# Recognition of an Rrf2 family regulator by a nanobody

The target is an Rrf2 family transcriptional regulator from Chloroflexota, or possibly one domain of it: MGLSRRADYGVRAMVEIASLPPDTRAVIPEIAARQGIPRVFLAKIIPKLAKAGLLRTSRGVSGGVALGQPAEEINLRQIIEAVDGPLALNHCSVRPENCPLHSCCPVLEVWCKAQEDLNRRLESTRLSDLVRRNRELQGAEKP

The starting binder is a nanobody (VHH) of 112 residues: EVQLVESGGGLVQAGGSLRLSCVASGIIFDNYGTAWYRQPPGNERDWVATIMDDETDYADSVKGRFTVSRDNAKNTLYLQMNSLEPEDTATYYCWDNFYRIWGQGTLVTVSS

Predicted structure:
């Protein structure tokens, strides 16, 4: 159980693309090289993010990817769900509205509350915040 | 503790071959992807090759000459380097994508 490889790499790709200067388009082979993953693996993720409106893509020699929305308007839950669908903790992983009939069970109640907390944390995490934090961490590596 | 240890570097003549190894301890190489990078003297690290599951990918400069592979029984990543050129001179690093850790590097020097 946990974040899928595709979702994890989707988040990493979004942070990298969002870290580029304004009006800069990312090239898929360069992203894949920096991430250390096969180009074909990354190429399967990018369309999912574009379908969700999080990226814009173009074909051709001058093609590439750019953010589809401002980084301040993209949250971590959107990225994960674009790639994998809802991130669920267990069998009550479906919509919270499907849990209410089972919330009388003490264990199920705990899972539902934990799922809400997870979703809230993911929603409150902006892509712009991750970009800012990444810059701080990169600066710390400058000897 | 988690570490990656590269070995197999050395001095080799142009046209020669070398096989690098990267042994992981504290983790098991699995399906999350591992890669080789290299840092030529005075330059930045450049990506060389990646293996994730059965999928491999290579930098254009090494395609057809280098082969990345993994031996799960030995928890070891390999880089077979053939037809070496002086431009391949670099410190070669193993990288694990899940733990986001580097090995210490192994120096490869290709003389003309």
């Amino acid at each position: 159980m946990g974040l899928s490889r595709r979702a994890d790499y989707g988040v990493r790709a979004m942070v990298e693309i969002a870290s580029l200067p304004p009006d800069t388009r990312a090239v898929i082979p360069e992203i894949a090289a920096r991430q250390g993953i096969p180009r074909v693996f990354l190429a399967k993720i990018i369309p999912k993010l574009a379908k969700a409106g999080l990226l814009r893509t173009s074909r051709g020699v001058s093609g590439g990817v750019a953010l589809g929305q401002p980084a301040e308007e993209i949250n971590l839950r959107q990225i994960i769900e674009a790639v994998d669908g809802p991130l669920a903790l267990n069998h009550c992983s479906v919509r919270p509205e499907n849990c209410p009939l089972h919330s009388c069970c003490p264990v199920l109640e705990v899972w539902c509350k934990a799922q809400e907390d997870l979703n809230r944390r993911l929603e409150s995490t902006r892509l712009s915040d991750l970009v800012r934090r990444n810059r701080e961490l990169q600066g710390a590596e400058k000897p | 503790e988690v570490q990656l240890v590269e070995s197999g570097g050395g001095l080799v003549q142009a046209g020669g071959s070398l096989r690098l190894s990267c042994v992981a301890s504290g983790i098991i190489f699995d399906n999350y992807g591992t890669a080789w990078y290299r840092q030529p003297p005075g330059n930045e690290r450049d990506w060389v090759a990646t293996i994730m599951d059965d999928e491999t990918d290579y930098a254009d400069s090494v395609k057809g000459r280098f082969t990345v592979s993994r031996d799960n029984a030995k928890n070891t990543l390999y880089l077979q380097m053939n037809s070496l050129e002086p431009e391949d001179t670099a410190t070669y690093y193993c990288w694990d994508n899940f733990y986001r850790i580097w090995g210490q590097g192994t120096l490869v020097t290709v003389s003309s």

The site spans two stretches of the target. The first presents Arg5, Asp8, Tyr9 and Arg12 from a helix. The second runs from Ala33 to Phe41, with a Gly36-Ile37-Pro38 loop between helical segments. The nanobody meets them with its three complementarity-determining regions (CDRs) and part of its framework. Residues are numbered sequentially along each chain, without an antibody numbering scheme.

All structures and effects on binding here are computed predictions rather than measurements. Each step makes one or more replacements in the baseline, the best design so far.

1. As a variant of the baseline, Gly33Ala is predicted to be a stronger binder. This CDR1 glycine has no steady contact with the target, whereas alanine rests against target Ile37 and forms a backbone hydrogen bond to target Tyr9. The methyl group may fill a small space and steady the loop. Nearby, binder Met52 trades target Ile37 for Arg5, and binder Asn31 loses its packing against that arginine. Ala33 is carried forward.

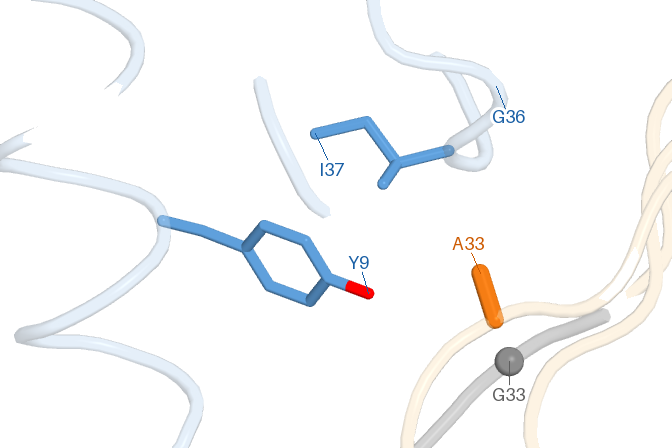
Gly33Ala is shown with target Tyr9, Gly36 and Ile37, with the old side chain in gray, the new in orange and target residues in blue. Dashes in these pictures mark polar contacts in a single prediction; the discussion ignores those that don't recur across predictions.

2. On a quick computational pass, Thr50Gln seems to hurt binding badly. In CDR2, Thr50 hydrogen-bonds to the backbone of target Gly36 and lies against the loop from Gly36 to Pro38. The variant cannot be placed on the target with confidence. Glutamine is also polar, but is probably too long for so close an approach. Thr50 stays.

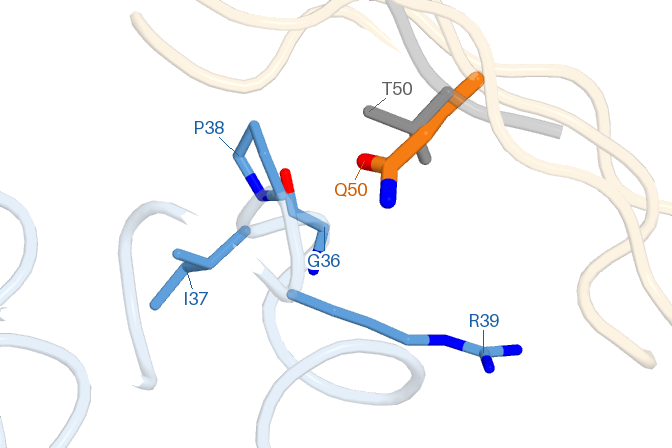
Thr50Gln is shown with target Gly36, Ile37, Pro38 and Arg39.

3. Predicted binding after Asp53Ile is, tentatively, much reduced. Asp53 of CDR2 forms a salt bridge with target Arg5, which a hydrocarbon side chain cannot do. No reliable complex emerges for the variant, so the loss of that charge pair is an inferred cause. Asp53 is retained.

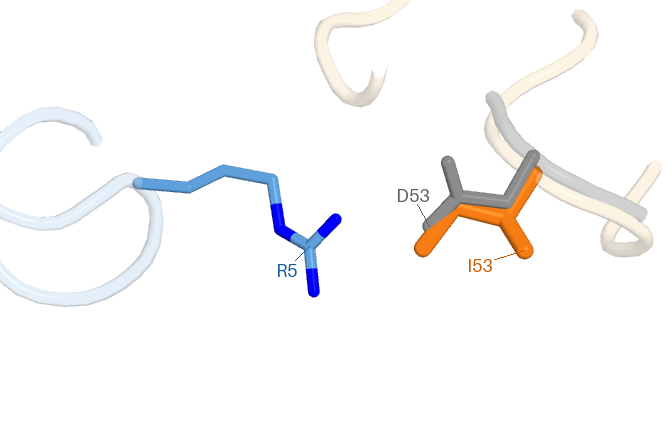
Asp53Ile is shown with target Arg5.

4. The Asn97Arg variant is modelled as a far weaker binder than the baseline. Asn97 in CDR3 links both stretches of the site, lying against target Tyr9 and hydrogen-bonding to Tyr9, Arg12 and the backbone of Gln35. The variant's binding geometry is uncertain, but arginine would plausibly crowd this junction and repel target Arg12. The replacement is dropped.

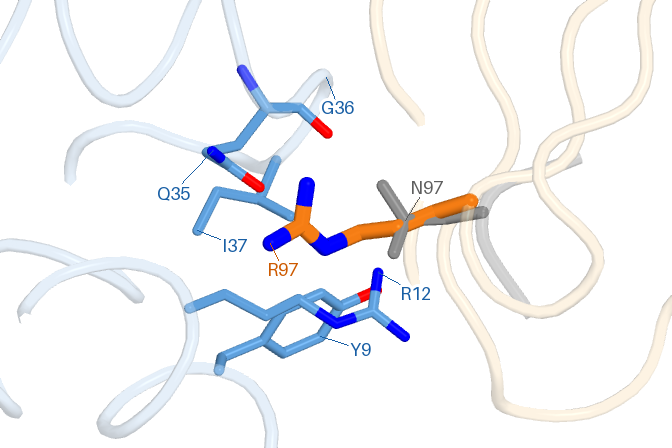
Asn97Arg, laid onto the earlier design's pose, is shown with target Tyr9, Arg12 and Gln35 to Ile37.

5. At first computed glance, Thr50Ser seems to help binding. Serine keeps the hydrogen bond to the target Gly36 backbone and the contacts with Ile37 and Pro38. Packing against target Gly36 passes from this position to binder Ala35. Shedding a methyl group while keeping the hydroxyl may let the surfaces settle together, which also fits the result with the longer glutamine. Ser50 joins the baseline.

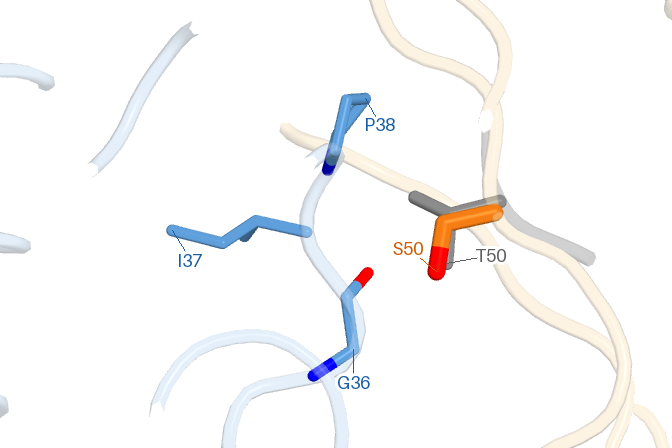
Thr50Ser is shown with target Gly36, Ile37 and Pro38.

6. After Arg100Thr, computed binding appears greatly reduced. Arg100 of CDR3 lies near target Arg12, a pairing of like charges, while threonine only grazes that residue. Removing the repulsion ought to be favorable, so the contacts do not explain the result. Arg100 stays.

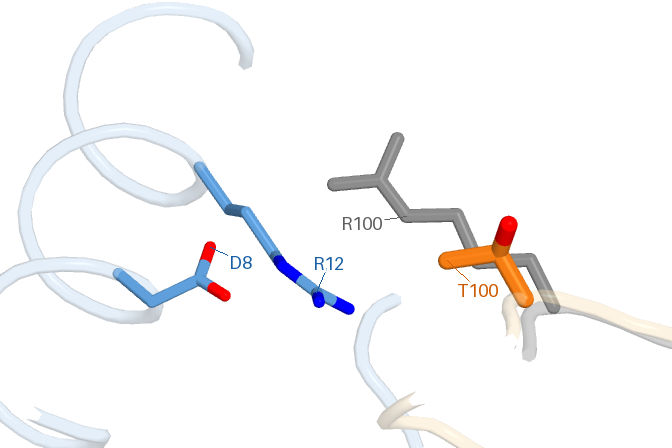
Arg100Thr is shown with target Asp8 and Arg12.

7. With Ala33Met, the nanobody is expected to be a much weaker binder than the baseline. Its alanine sits directly against target Ile37, with its backbone bonded to target Tyr9. The methionine variant finds no dependable placement. Taken with step 1, this suggests room for a methyl group but not for a long side chain. The binder keeps Ala33.

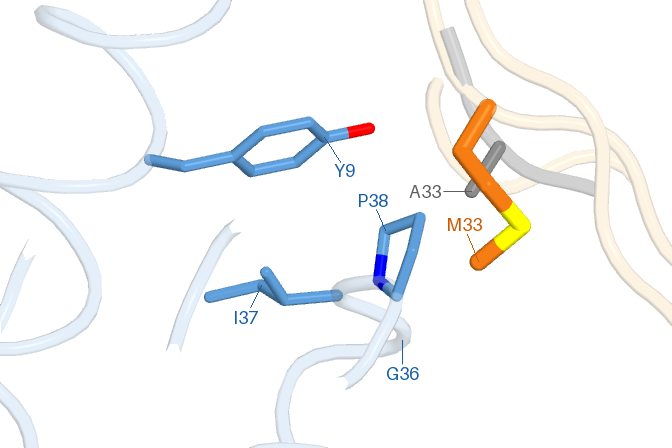
Binder Ala33Met is shown with target Tyr9, Gly36, Ile37 and Pro38.

8. A quick look at Tyr32Phe suggests that it hurts predicted binding severely. Tyr32 in CDR1 lies across target Arg5, Asp8 and Tyr9 and hydrogen-bonds to Asp8. Phenylalanine touches the same residues but loses the bond. Since the side chains differ only by a hydroxyl, that bond is probably a major contribution. Tyr32 is retained.

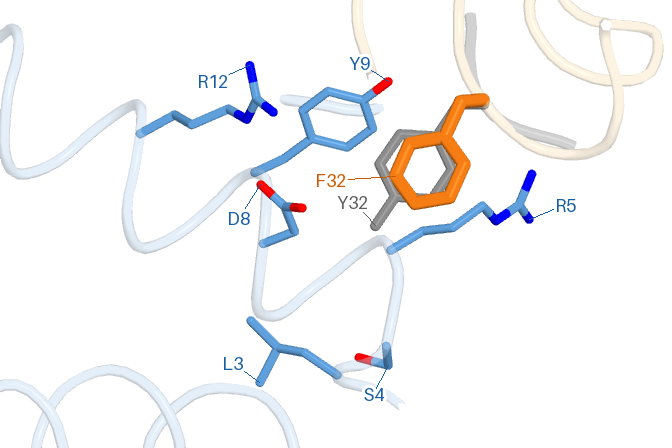
Tyr32Phe is shown with target residues including Arg5, Asp8, Tyr9 and Arg12.

9. Modelled binding after Tyr32Trp is, provisionally, far lower. Tryptophan likewise preserves the packing against target Arg5, Asp8 and Tyr9 without bonding to Asp8. Its ring NH can donate a hydrogen bond, but apparently not from where the tyrosine hydroxyl does. The baseline is unchanged.

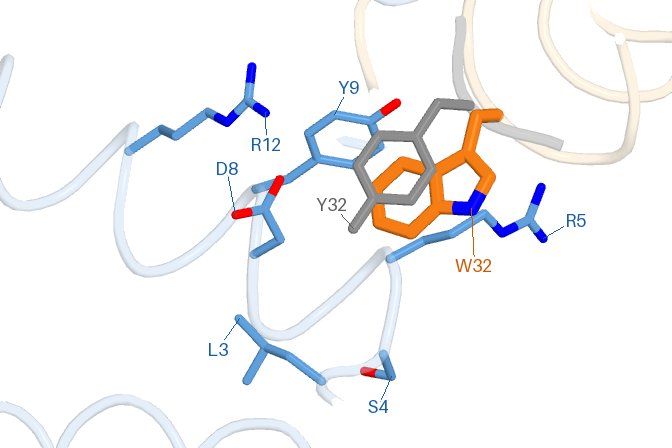
Tyr32Trp is shown with target residues including Arg5, Asp8, Tyr9 and Arg12.

10. As a variant of the baseline, Ile51Val/Asn97Glu is predicted to bind far more weakly. Ile51 of CDR2 only brushes target Pro38, whereas binder Asn97 bonds to target Tyr9, Arg12 and Gln35. Glutamate might seem a natural partner for Arg12, yet the variant yields no trustworthy complex. Disruption at position 97 is the likelier cause, although the paired replacements cannot be separated. Neither is kept.

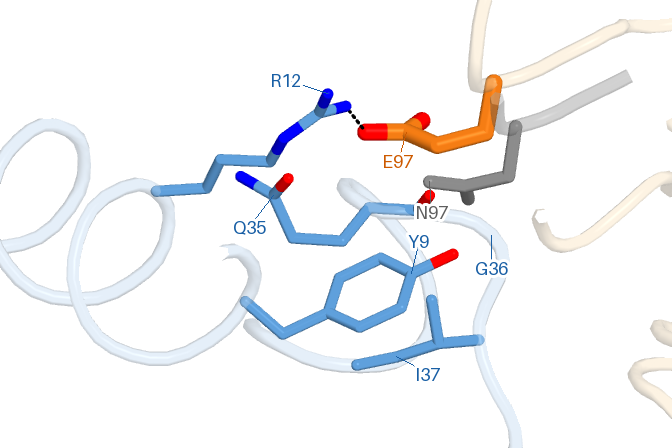
Asn97Glu is shown with target Tyr9, Arg12 and Gln35 to Ile37.

11. On a first reading of the prediction, Ser50Trp seems to hurt binding greatly. Serine fits against target Ile37 and Pro38 and bonds to the Gly36 backbone, while tryptophan leaves the docking unresolved. The whole series at this position points to a tight space suited to a small hydroxyl side chain. Ser50 remains.

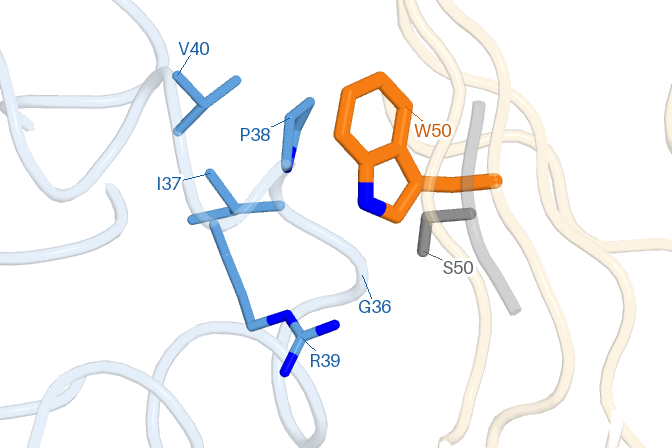
Ser50Trp is shown with target residues Gly36 to Val40.

12. Predicted binding after Trp95Leu/Phe98Arg is, tentatively, improved. In CDR3, Trp95 skims target Gly36 and Gln35, and leucine has no persistent target contact. Phe98 has none either, but Arg98 makes a backbone hydrogen bond to target Arg12. Binder Arg100 also gains a bond to the target Gln35 backbone, and binder Asn31 regains its packing against target Arg5. CDR3 may be settling differently, though neither replacement can be credited alone. Both are carried forward.

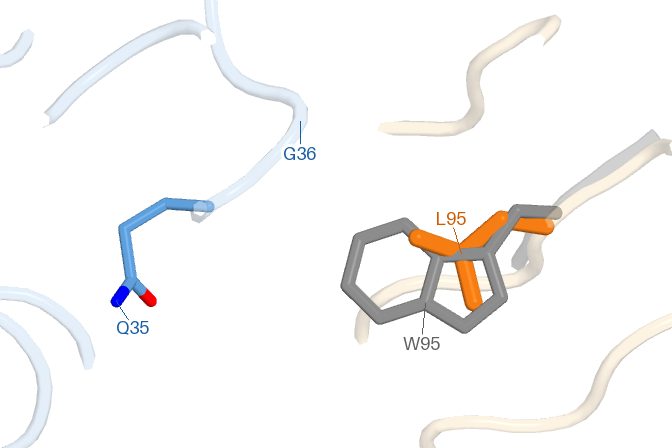
Trp95Leu is shown with target Gln35 and Gly36.

13. The Asn31Ser/Asp57Glu variant is computed to be a weaker binder than the baseline. In CDR1, Ser31 keeps the backbone hydrogen bond to target Arg5 but loses the packing. In CDR2, Glu57 reproduces the aspartate's contacts with target Pro38 and Arg39, including the salt bridge, but neighboring binder Tyr58 loses its backbone bond to Arg39. Either loss could matter, and both replacements are set aside.

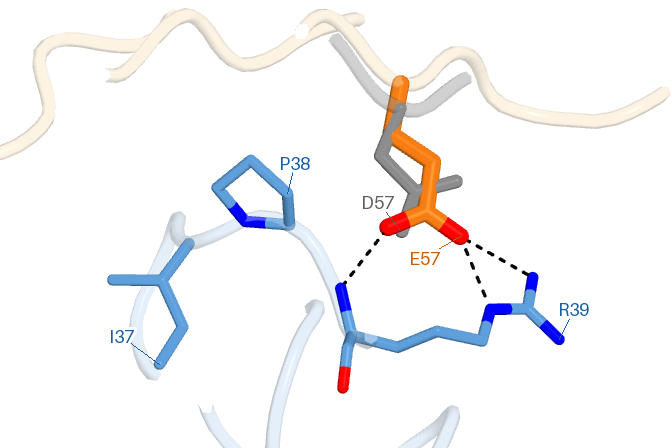
Asp57Glu is shown with target Ile37, Pro38 and Arg39.

14. A quick pass on Tyr32Arg suggests a steep fall in predicted binding. Arginine could in principle pair with target Asp8, but no convincing arrangement is found. It gives up the ring that lies against target Arg5, Asp8 and Tyr9, and its charge may be unwelcome beside Arg5. Tyr32 stays.

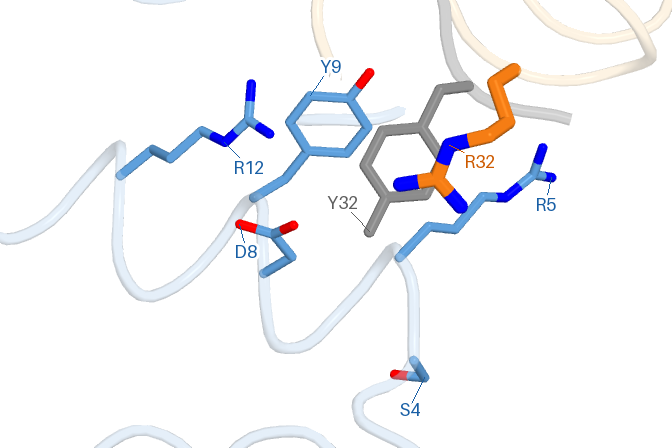
Tyr32Arg, laid onto the earlier design's pose, is shown with target Ser4, Arg5, Asp8, Tyr9 and Arg12.

15. After Asp57Asn/Asn97Asp, modelled binding appears sharply reduced. Both replacements roughly preserve shape while changing charge, and the variant cannot be docked reliably. Asn57 lacks the charge for the salt bridge to target Arg39. Asp97 lacks the amide donor that probably bonds to the target Gln35 backbone. Either or both may be responsible, and the baseline stands.

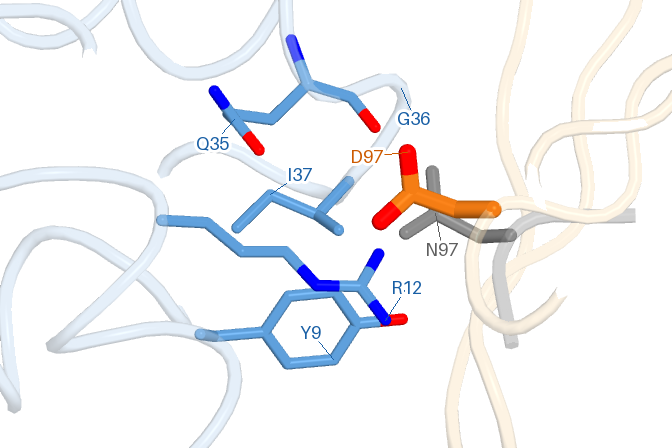
Asn97Asp, laid onto the earlier design's pose, is shown with target Tyr9, Arg12 and Gln35 to Ile37.

The best design is the baseline from step 12, carrying Gly33Ala/Thr50Ser/Trp95Leu/Phe98Arg. It is predicted to bind far better than the starting nanobody, and its interface is modelled with confidence.

Its sequence is: EVQLVESGGGLVQAGGSLRLSCVASGIIFDNYATAWYRQPPGNERDWVASIMDDETDYADSVKGRFTVSRDNAKNTLYLQMNSLEPEDTATYYCLDNRYRIWGQGTLVTVSS

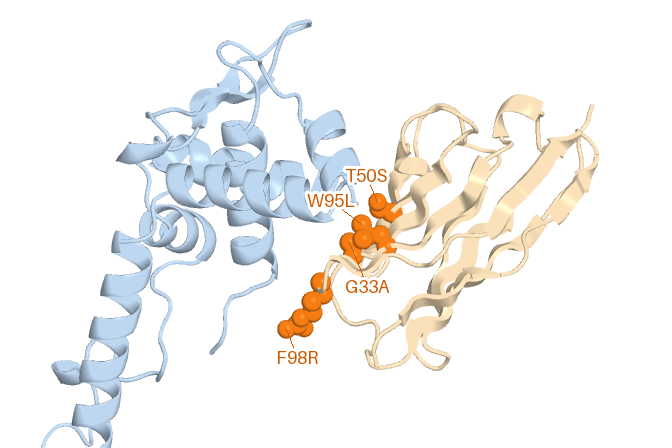
The final complex is shown with the target in pale blue, the binder in pale orange and the side chains that differ from the start as orange spheres.

For this target, the predictions favor precisely placed polar groups facing the Arg5 to Arg12 helix. On the binder, these are Tyr32, with both ring and hydroxyl, the acidic Asp53 opposite target Arg5, and the compact, neutral Asn97 bridging to target Gln35. Against the target's Gly36 to Pro38 loop they favor small side chains, with alanine at binder position 33 and serine at 50. They also favor Leu95 and Arg98 as a pair, and keeping Arg100 despite the nearby like charge.

Binder Asn31 and Asp57 engage target Arg5 and Arg39 respectively, though neither is tested alone. Binder Tyr37, Trp47 and Met52 add contacts that no step probes. The changes to avoid are long or bulky side chains at 33 and 50, charge at 97, a hydrophobic residue in place of Asp53, and any exchange at 32 that gives up the hydrogen bond to target Asp8.